The target is a CPXCG motif-containing cysteine-rich protein from Photobacterium, of which the chain studied here may represent a single domain. Its binding site is made up of loops and short stretches of strand, where acidic side chains lie among aromatic and aliphatic ones.

Target sequence: MSKTLRPRWLTCTVCDSSQIEVTTELGNDEWLYDGDIAKCLDCCATGFIETDGVDAWFEADEEQKNAQLH

The starting design, a 77-residue minibinder, has the sequence: PPNLSPKAQKLIKNLRKLAKNKGWEEAERVAAILERESDSEEVERVAMMAMISIAAKNGYEAKVDEDGNAAGKAPPG

Predicted structure:
């Protein structure tokens, strides 16, 4: 069963907001999983959670990054 | 890596991520050894144990699910 979280410790790589909403099946406010769906609620950038097994962070989808270049 | 299971490949990739992100050279050395192996079950077991033990040596907690998907939490501080 998936759920939505607002961990507050994430930062949008597009606009630097901490207002990130994460959709996860197994994660919680402490642990998120690689590939969990994420969205910035301020700039509406979409992305996902990337992890290395220790830390986790927001990663914006490629089209969000490329939009900045145009 | 030729013939390794998806779980083994994920775990090796995660060791490489830790080496890059944290500068933990032991994680890179273990990843290099494991990617040359062909026994996927042994690679999975050793990679998971290495990830946990290397992180613990450096004061970190590590977590991965049964499919080899890495977890993560807020950076300290």
């Amino acid at each position: 069963m998936s759920k939505t979280l607002r961990p507050r410790w994430l930062t949008c790589t597009v606009c630097d907001s901490s207002q990130i909403e994460v959709t996860t099946e197994l994660g919680n406010d402490e642990w998120l999983y690689d590939g969990d769906i994420a969205k910035c609620l301020d700039c509406c950038a979409t992305g996902f959670i990337e992890t290395d097994g220790v830390d986790a962070w927001f990663e914006a989808d490629e089209e969000q990054k490329n939009a900045q270049l145009h | 890596p030729p013939n390794l299971s998806p779980k083994a490949q994920k775990l090796i990739k995660n060791l490489r991520k830790l080496a890059k992100n944290k500068g933990w050279e032991e994680a890179e050395r273990v990843a290099a050894i494991l990617e040359r192996e062909s026994d996927s079950e042994e690679v999975e077991r050793v990679a998971m144990m290495a990830m946990i033990s290397i992180a613990a040596k450096n004061g970190y907690e590590a977590k991965v699910d049964e499919d080899g998907n890495a977890a993560g939490k807020a950076p300290p501080g």

The site comprises the target's Trp9, Leu26, the run from Glu30 to Asp34 and the run from Glu50 to Trp57. The binder meets it mainly with its first helix and a long C-terminal loop. All structures here are modelled, and every effect on binding is a prediction drawn from them rather than a measurement. Each variant is built on, and compared with, the best design up to that point, termed the current lead.

The first variant, P75K, replaces a proline in the binder's C-terminal loop that rests against the target's Asp55. After this substitution, the binder is predicted to bind as before, and the starting design remains the current lead. Lys75 also lies against Asp55 but forms no salt bridge, so the opposite charges appear to go unused.

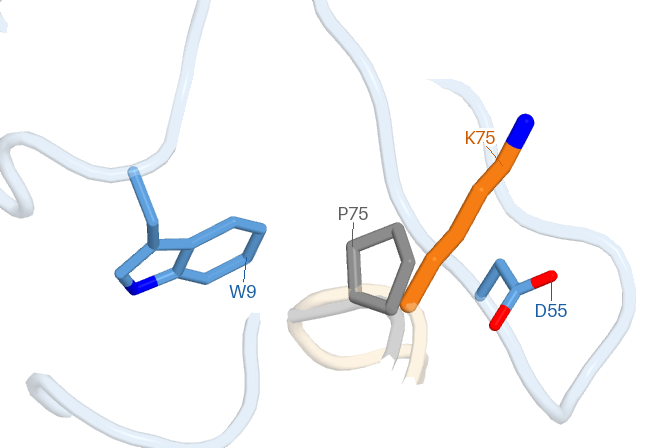
P75K near the target's Trp9 and Asp55, with the old side chain in gray, the new one in orange and target residues in blue. Here and below, any dashes link polar atoms that lie close in one sampled model; a bond that most other predictions lack is treated as absent in the text.

P75S exchanges the same proline, the neighbor of target Asp55, for a small polar residue. In terms of predicted binding, it is neither a gain nor a loss, and it is not retained. Ser75 hydrogen-bonds to Asp55, but near the chain end such a bond may be worth little more than those both groups could make with water.

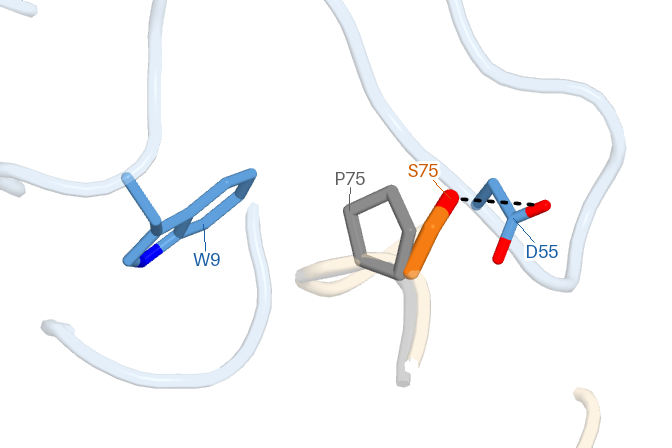
P75S beside the target's Trp9 and Asp55.

N14Y alters the first helix, where Asn14 touches the target's Asp52 and hydrogen-bonds to its backbone. The predicted verdict is a large gain, and the variant becomes the current lead. Tyr14 lies against both Asp34 and Asp52 of the target and hydrogen-bonds to Asp34. The binder's Lys17 gives up its bonds to Asp34 and Thr51, while the backbones of its Ala71 and Gly72 gain hydrogen bonds to Thr51, and its Glu61 no longer crowds the like-charged target Glu30. Tyrosine, with a broad ring and a hydroxyl at its tip, probably succeeds by spanning both segments of the site.

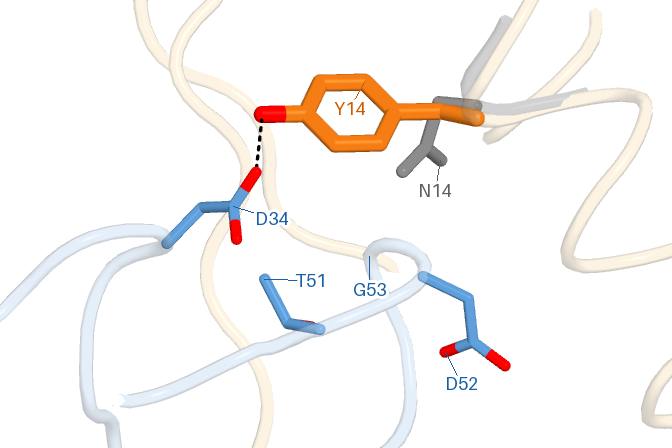
N14Y with the target's Asp34, Thr51, Asp52 and Gly53.

A70Y places tyrosine in the C-terminal loop, where Ala70 makes a main-chain hydrogen bond with the target's Asp34. Compared with the current lead, it produces much looser predicted binding and is discarded. Tyr70 keeps that bond and touches target Gly53, but the binder's Ala71 and Gly72 lose their bonds to Thr51, although Ala71 gains one to Gly53. The ring seems to displace a closely fitted loop.

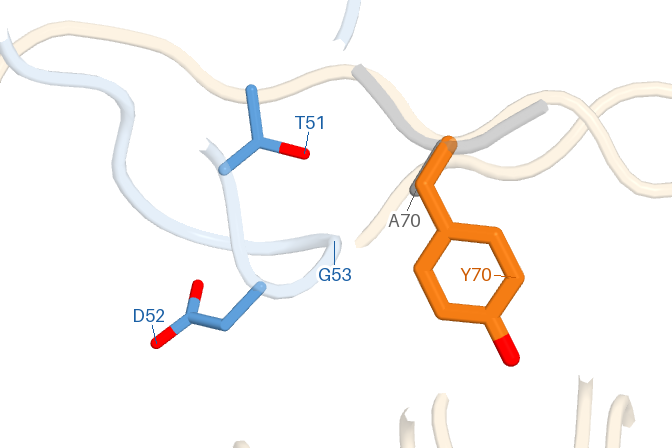
A70Y with the target's Thr51, Asp52 and Gly53.

M51V shortens a methionine in the binder's third helix that only grazes the target's Asp52 and Gly53. Predicted binding goes down, and the methionine stays. Val51 has no persistent contact with the target. So marginal a contact hardly explains the loss, and the β-branched valine may instead suit the helix or its packing less well.

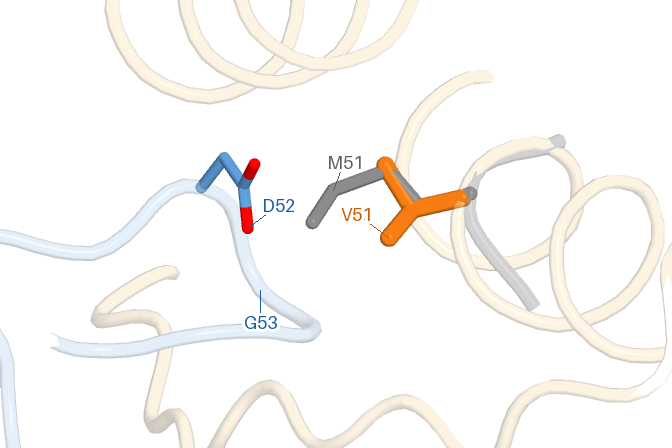
M51V near the target's Asp52 and Gly53.

The next variant is K13R/A74K/P75K. In the binder, Lys13 of the first helix makes no lasting target contact, while Ala74 and Pro75 rest on the target's Trp9 and Asp55, respectively. Binding is predicted to be enhanced, and all three substitutions enter the current lead. Arg13 remains clear of the target and the lysines keep their predecessors' partners, so the contacts offer no explanation. Added positive charge may suit this acidic target, although P75K alone was neutral earlier and no single substitution can be credited.

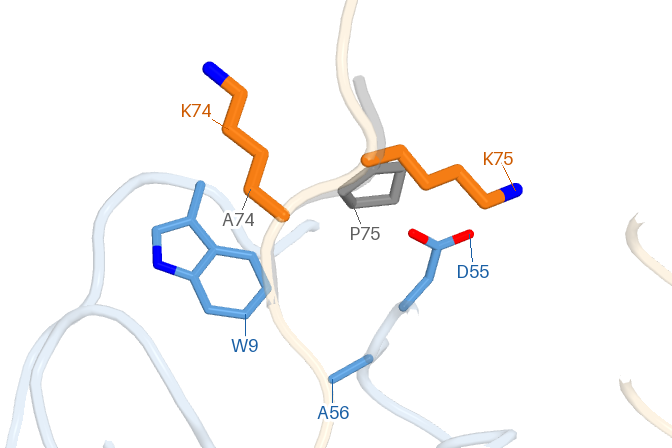
A74K/P75K with the target's Trp9, Asp55 and Ala56.

K75F substitutes an aromatic ring for the lysine now lying against target Asp55. After this change the binder is predicted to bind more loosely, so Lys75 is kept. Phe75 touches the same aspartate. Since proline, serine and lysine are all tolerated here, the likely problem is a large nonpolar ring beside a carboxylate, more than the lost charge.

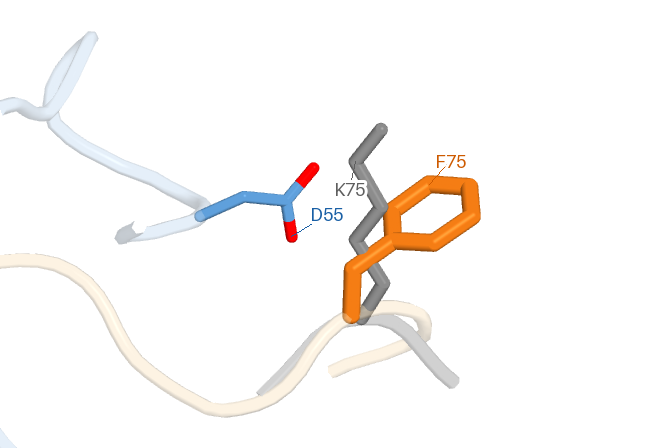
K75F against the target's Asp55.

Y14Q replaces the tyrosine that contacts the target's Asp34 and Asp52 and hydrogen-bonds to the former. In predicted binding, this is a long step backward from the current lead, which stands. Gln14 touches only Asp52. The binder's Asn21 loses its hydrogen bond to Asp52, and the bonds to target Thr51 shift from Ala71 and Gly72 to Lys17 and Ala70. Neither asparagine nor glutamine engages Asp34 from this position, which supports the inference that tyrosine's value lies in bridging the two aspartates.

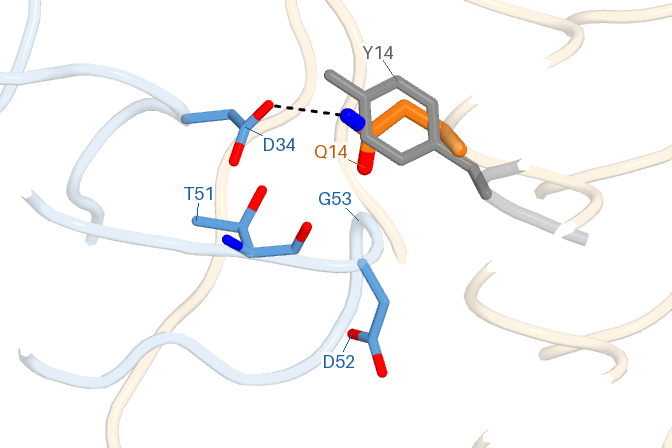
Y14Q with the target's Asp34, Thr51, Asp52 and Gly53.

K22N/K63I/N69Y changes a helix residue and two loop residues. Lys22 forms a salt bridge with the target's Asp55, Lys63 lies on its Trp31 and shares a main-chain hydrogen bond with its Gly53, and Asn69 brushes its Tyr33. The computed verdict is a large loss, and the set is dropped. Asn22 merely skims Asp52, Ile63 preserves the lysine's contacts, and Tyr69 makes only glancing contact with Tyr33 and Asp34. The binder's Glu61 also leaves Trp31, and its Lys73 loses a salt bridge with Glu30. The missing ion pairs are a plausible cause, though the substitutions cannot be separated.

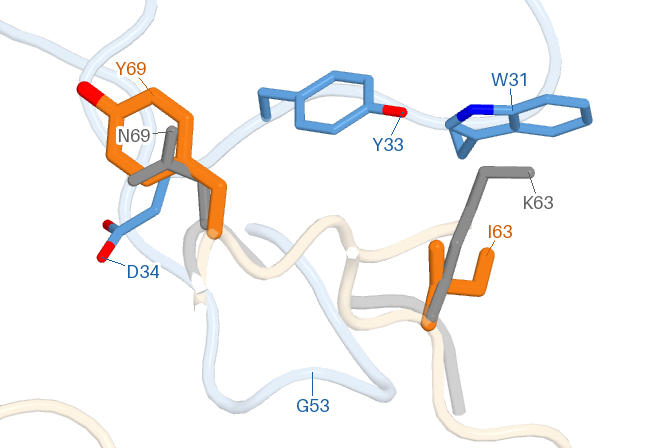
K63I/N69Y with the target's Trp31, Tyr33, Asp34 and Gly53.

A70S adds only a hydroxyl to the alanine whose backbone pairs with target Asp34. Relative to the current lead, it gives looser modelled binding and is not adopted. Ser70 retains the pairing and adds hydrogen bonds to the target's Thr51 and the Gly53 backbone, but the binder's Ala71 and Gly72 again lose their hold on Thr51. Both replacements at position 70 thus appear to disturb an existing network, for which the new contacts do not compensate.

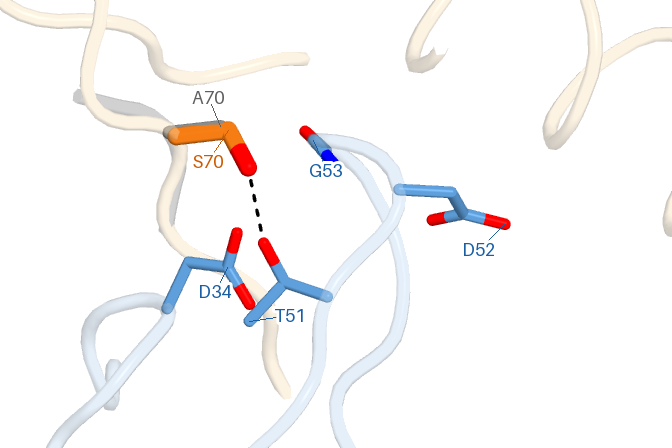
A70S with the target's Asp34, Thr51, Asp52 and Gly53.

K63E reverses the charge of the residue that lies on target Trp31 and pairs through its backbone with target Gly53. Predicted binding falls sharply, and the lysine is retained. Glu63 keeps both contacts and even hydrogen-bonds to the target's Tyr33, but the binder's Glu61 now sits close to the target's Glu30. Electrostatic repulsion is a likely explanation, as the substitution brings another carboxylate to an already acidic surface.

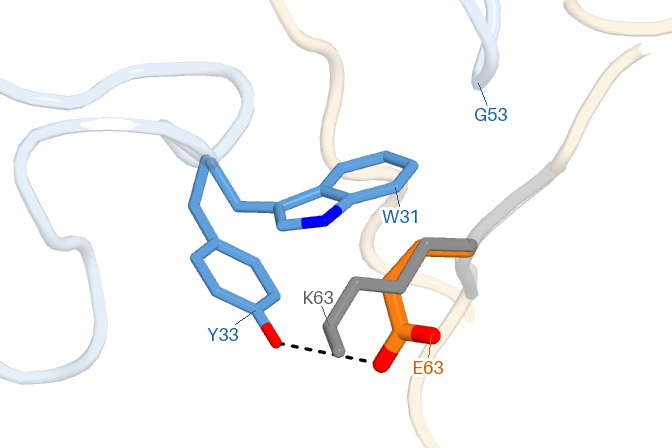
K63E with the target's Trp31, Tyr33 and Gly53.

E61Y concerns the nearby loop glutamate, which rests against the target's Trp31. Binding is predicted to be greatly diminished, and the current lead is unchanged. The variant cannot be placed reliably on the target, so its contacts, and the reason for the loss, are unknown. Evidently, removing an acidic residue is no guarantee of a better prediction.

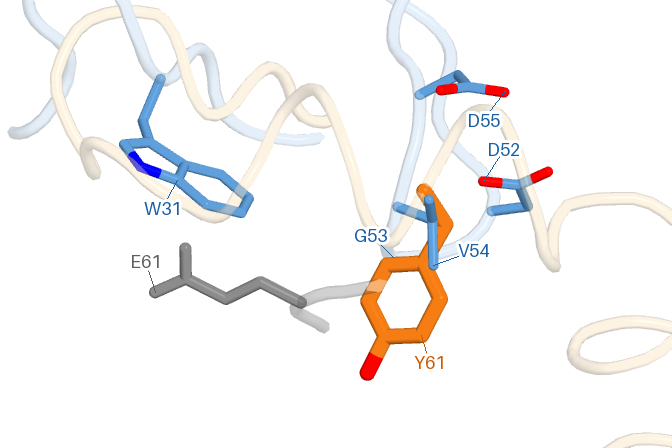
E61Y, superimposed on the earlier design's pose, with the target's Trp31 and Asp52 to Asp55.

I33E/S38D/A71L changes Ile33 in the binder's second helix and Ser38 in a loop, neither in regular contact with the target, together with Ala71, which nestles against the target's Trp31 and Tyr33 and bonds through its backbone to Thr51. After these substitutions the binder is expected to bind far more loosely, and none is kept. Again no dependable binding arrangement emerges. Leucine may be too large for the alanine's place, or the new acidic residues may disturb the fold or repel the target, but these remain conjectures.

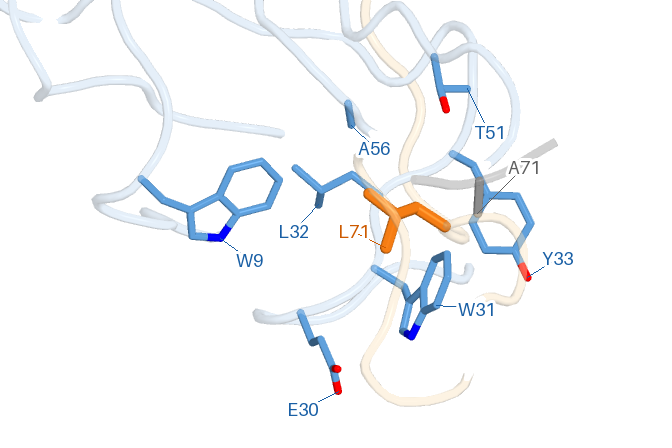
A71L, superimposed on the earlier design's pose, with target residues including Trp31, Leu32, Tyr33 and Thr51.

G72A adds a methyl group to a loop glycine whose backbone hydrogen-bonds to the target's Leu32 and Thr51. For predicted binding, this is a major step backward, and glycine stays. Ala72 keeps the Leu32 bond and presses against target Val54, Asp55 and Ala56. However, the binder's Ala71 and Ala72 do not bond to Thr51, and its Lys73 loses its main-chain pairing with Val54 and Ala56. A new backbone bond from Lys74 to target Glu30 does not make up for this. Even a methyl group seems to wedge the chains apart.

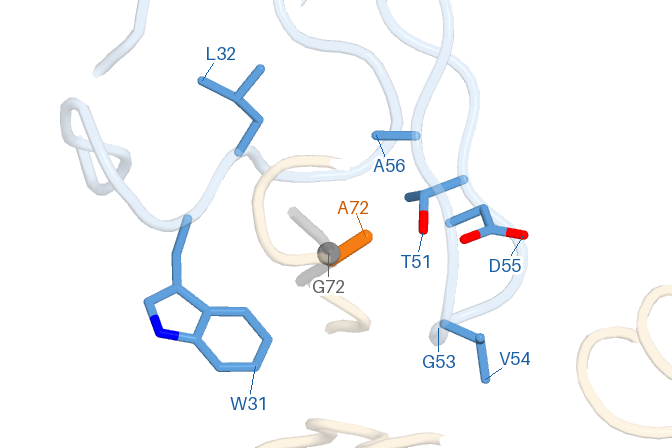
G72A with the target's Trp31, Leu32, Thr51 and Gly53 to Ala56.

P1S/K74P/K75P combines a change at the binder's N-terminus, away from the interface, with replacement of the lysines that touch the target's Trp9 and Asp55. The predicted verdict is neutral, so the current lead stands. Ser1 makes no stable target contact, and the prolines take over the lysines' partners. These contacts apparently do not require lysine, although opposing effects could be cancelling within the set.

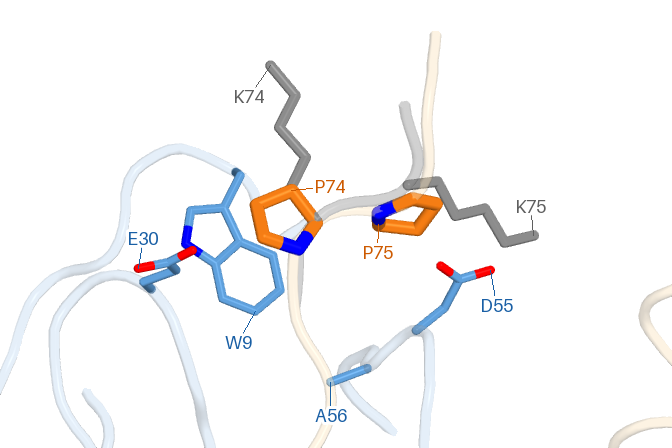
K74P/K75P with the target's Trp9, Glu30, Asp55 and Ala56.

K22R/A71G/K74H alters the lysine paired with target Asp55, the alanine set against target Trp31 and Tyr33, and the lysine on target Trp9. Compared with the current lead, it yields far looser predicted binding and is rejected. Arg22 forms salt bridges with both Asp52 and Asp55 and touches Val54, and His74 stays on Trp9. Gly71 bonds to the backbone of target Gly53 and Val54 but loses the aromatic contacts, and neither it nor Gly72 bonds to Thr51. Loss of the alanine methyl is a plausible cause, though it is not tested alone.

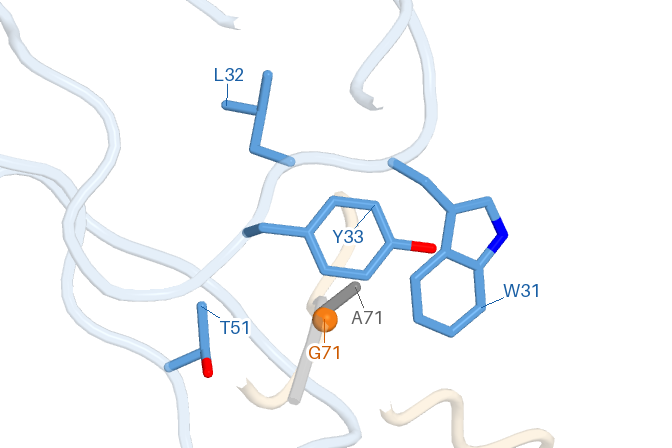
A71G with the target's Trp31, Leu32, Tyr33 and Thr51.

G72M introduces a long, flexible side chain at the glycine that bonds to target Leu32 and Thr51. Modelled binding drops steeply, and the substitution is discarded. Like alanine, Met72 keeps the Leu32 bond and contacts Val54, Asp55 and Ala56, while the loop's bonds to Thr51 and the main-chain pairing of binder Lys73 disappear. The same disruption by two very different residues suggests that there is no room for a side chain.

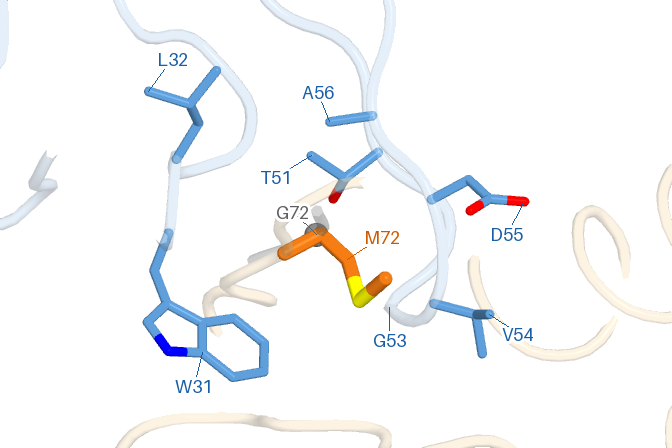
G72M with the target's Trp31, Leu32, Thr51 and Gly53 to Ala56.

P1S is next examined alone, replacing the N-terminal proline, which has no lasting contact with the target. Binding is predicted to be enhanced, and the variant becomes the current lead. Ser1 does not engage the target either, so the contacts do not account for the gain. The result does suggest that the two prolines in P1S/K74P/K75P may have offset a benefit.

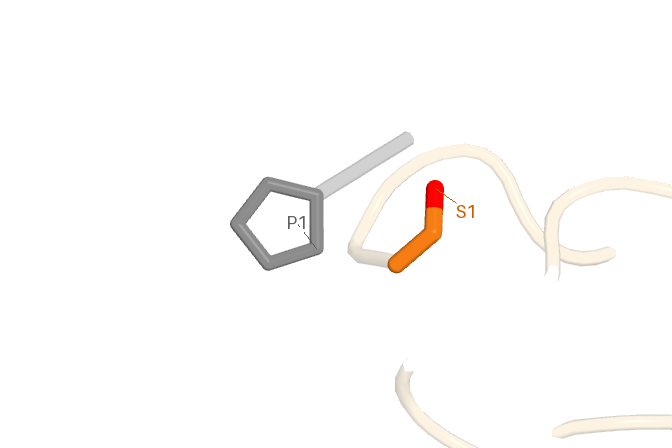
P1S, with the old binder superimposed on the new pose and no target residue near enough to be drawn.

Y60F/K63H/K74H changes three loop residues: Tyr60, which touches the target's Val54; Lys63, which contacts its Trp31 and Gly53; and Lys74, which lies on its Trp9. After these substitutions the binder is predicted to bind much more loosely, and they are not carried forward. Each new residue keeps its partners, and His63 also touches and hydrogen-bonds to target Tyr33. Elsewhere in the binder, Asn69 replaces Asp65 against Tyr33, Trp24 leaves Val54, and Ala71 loses its bond to Thr51. Reduced positive charge may contribute, as in the other variants lacking Lys63, but the cause is not isolated.

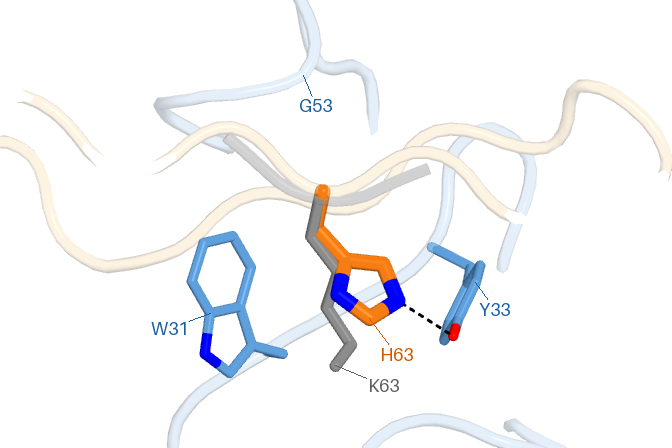
K63H with the target's Trp31, Tyr33 and Gly53.

The best design overall carries P1S/K13R/N14Y/A74K/P75K. It is predicted to bind far better than the starting design, and its interface is modelled with confidence.

Its sequence is: SPNLSPKAQKLIRYLRKLAKNKGWEEAERVAAILERESDSEEVERVAMMAMISIAAKNGYEAKVDEDGNAAGKKKPG

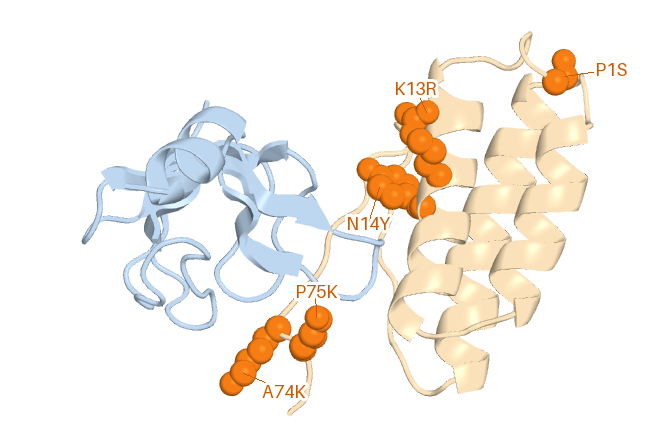
The final complex, with the target in pale blue, the binder in pale orange and the side chains that differ from the start as orange spheres.

Taken together, the predictions favor a binder whose first helix presents tyrosine at position 14, bridging the target's Asp34 and Asp52. In the best model, binder Lys17, Lys22 and Lys73 pair with target Glu50, Asp55 and Glu30, Asn21 hydrogen-bonds to Asp52, and Leu18, Trp24 and Tyr60 cover Val54, although none of these is varied alone. Lysine at 63 and glutamate at 61 are preferred against the target's Trp31, and methionine is preferred to valine at binder position 51.

The predictions also favor keeping Ala70, Ala71 and Gly72 as they are, apparently because these small residues let the binder's backbone hydrogen-bond closely with the target. Positions 74 and 75 are more permissive, with lysines in the best design. The changes to avoid are any side chain at 72, a larger or polar one at 70, an acidic residue at 63, and an aromatic ring at 61 or 75. On this target, added side-chain contacts are not predicted to pay when they cost the loop its backbone hydrogen bonds.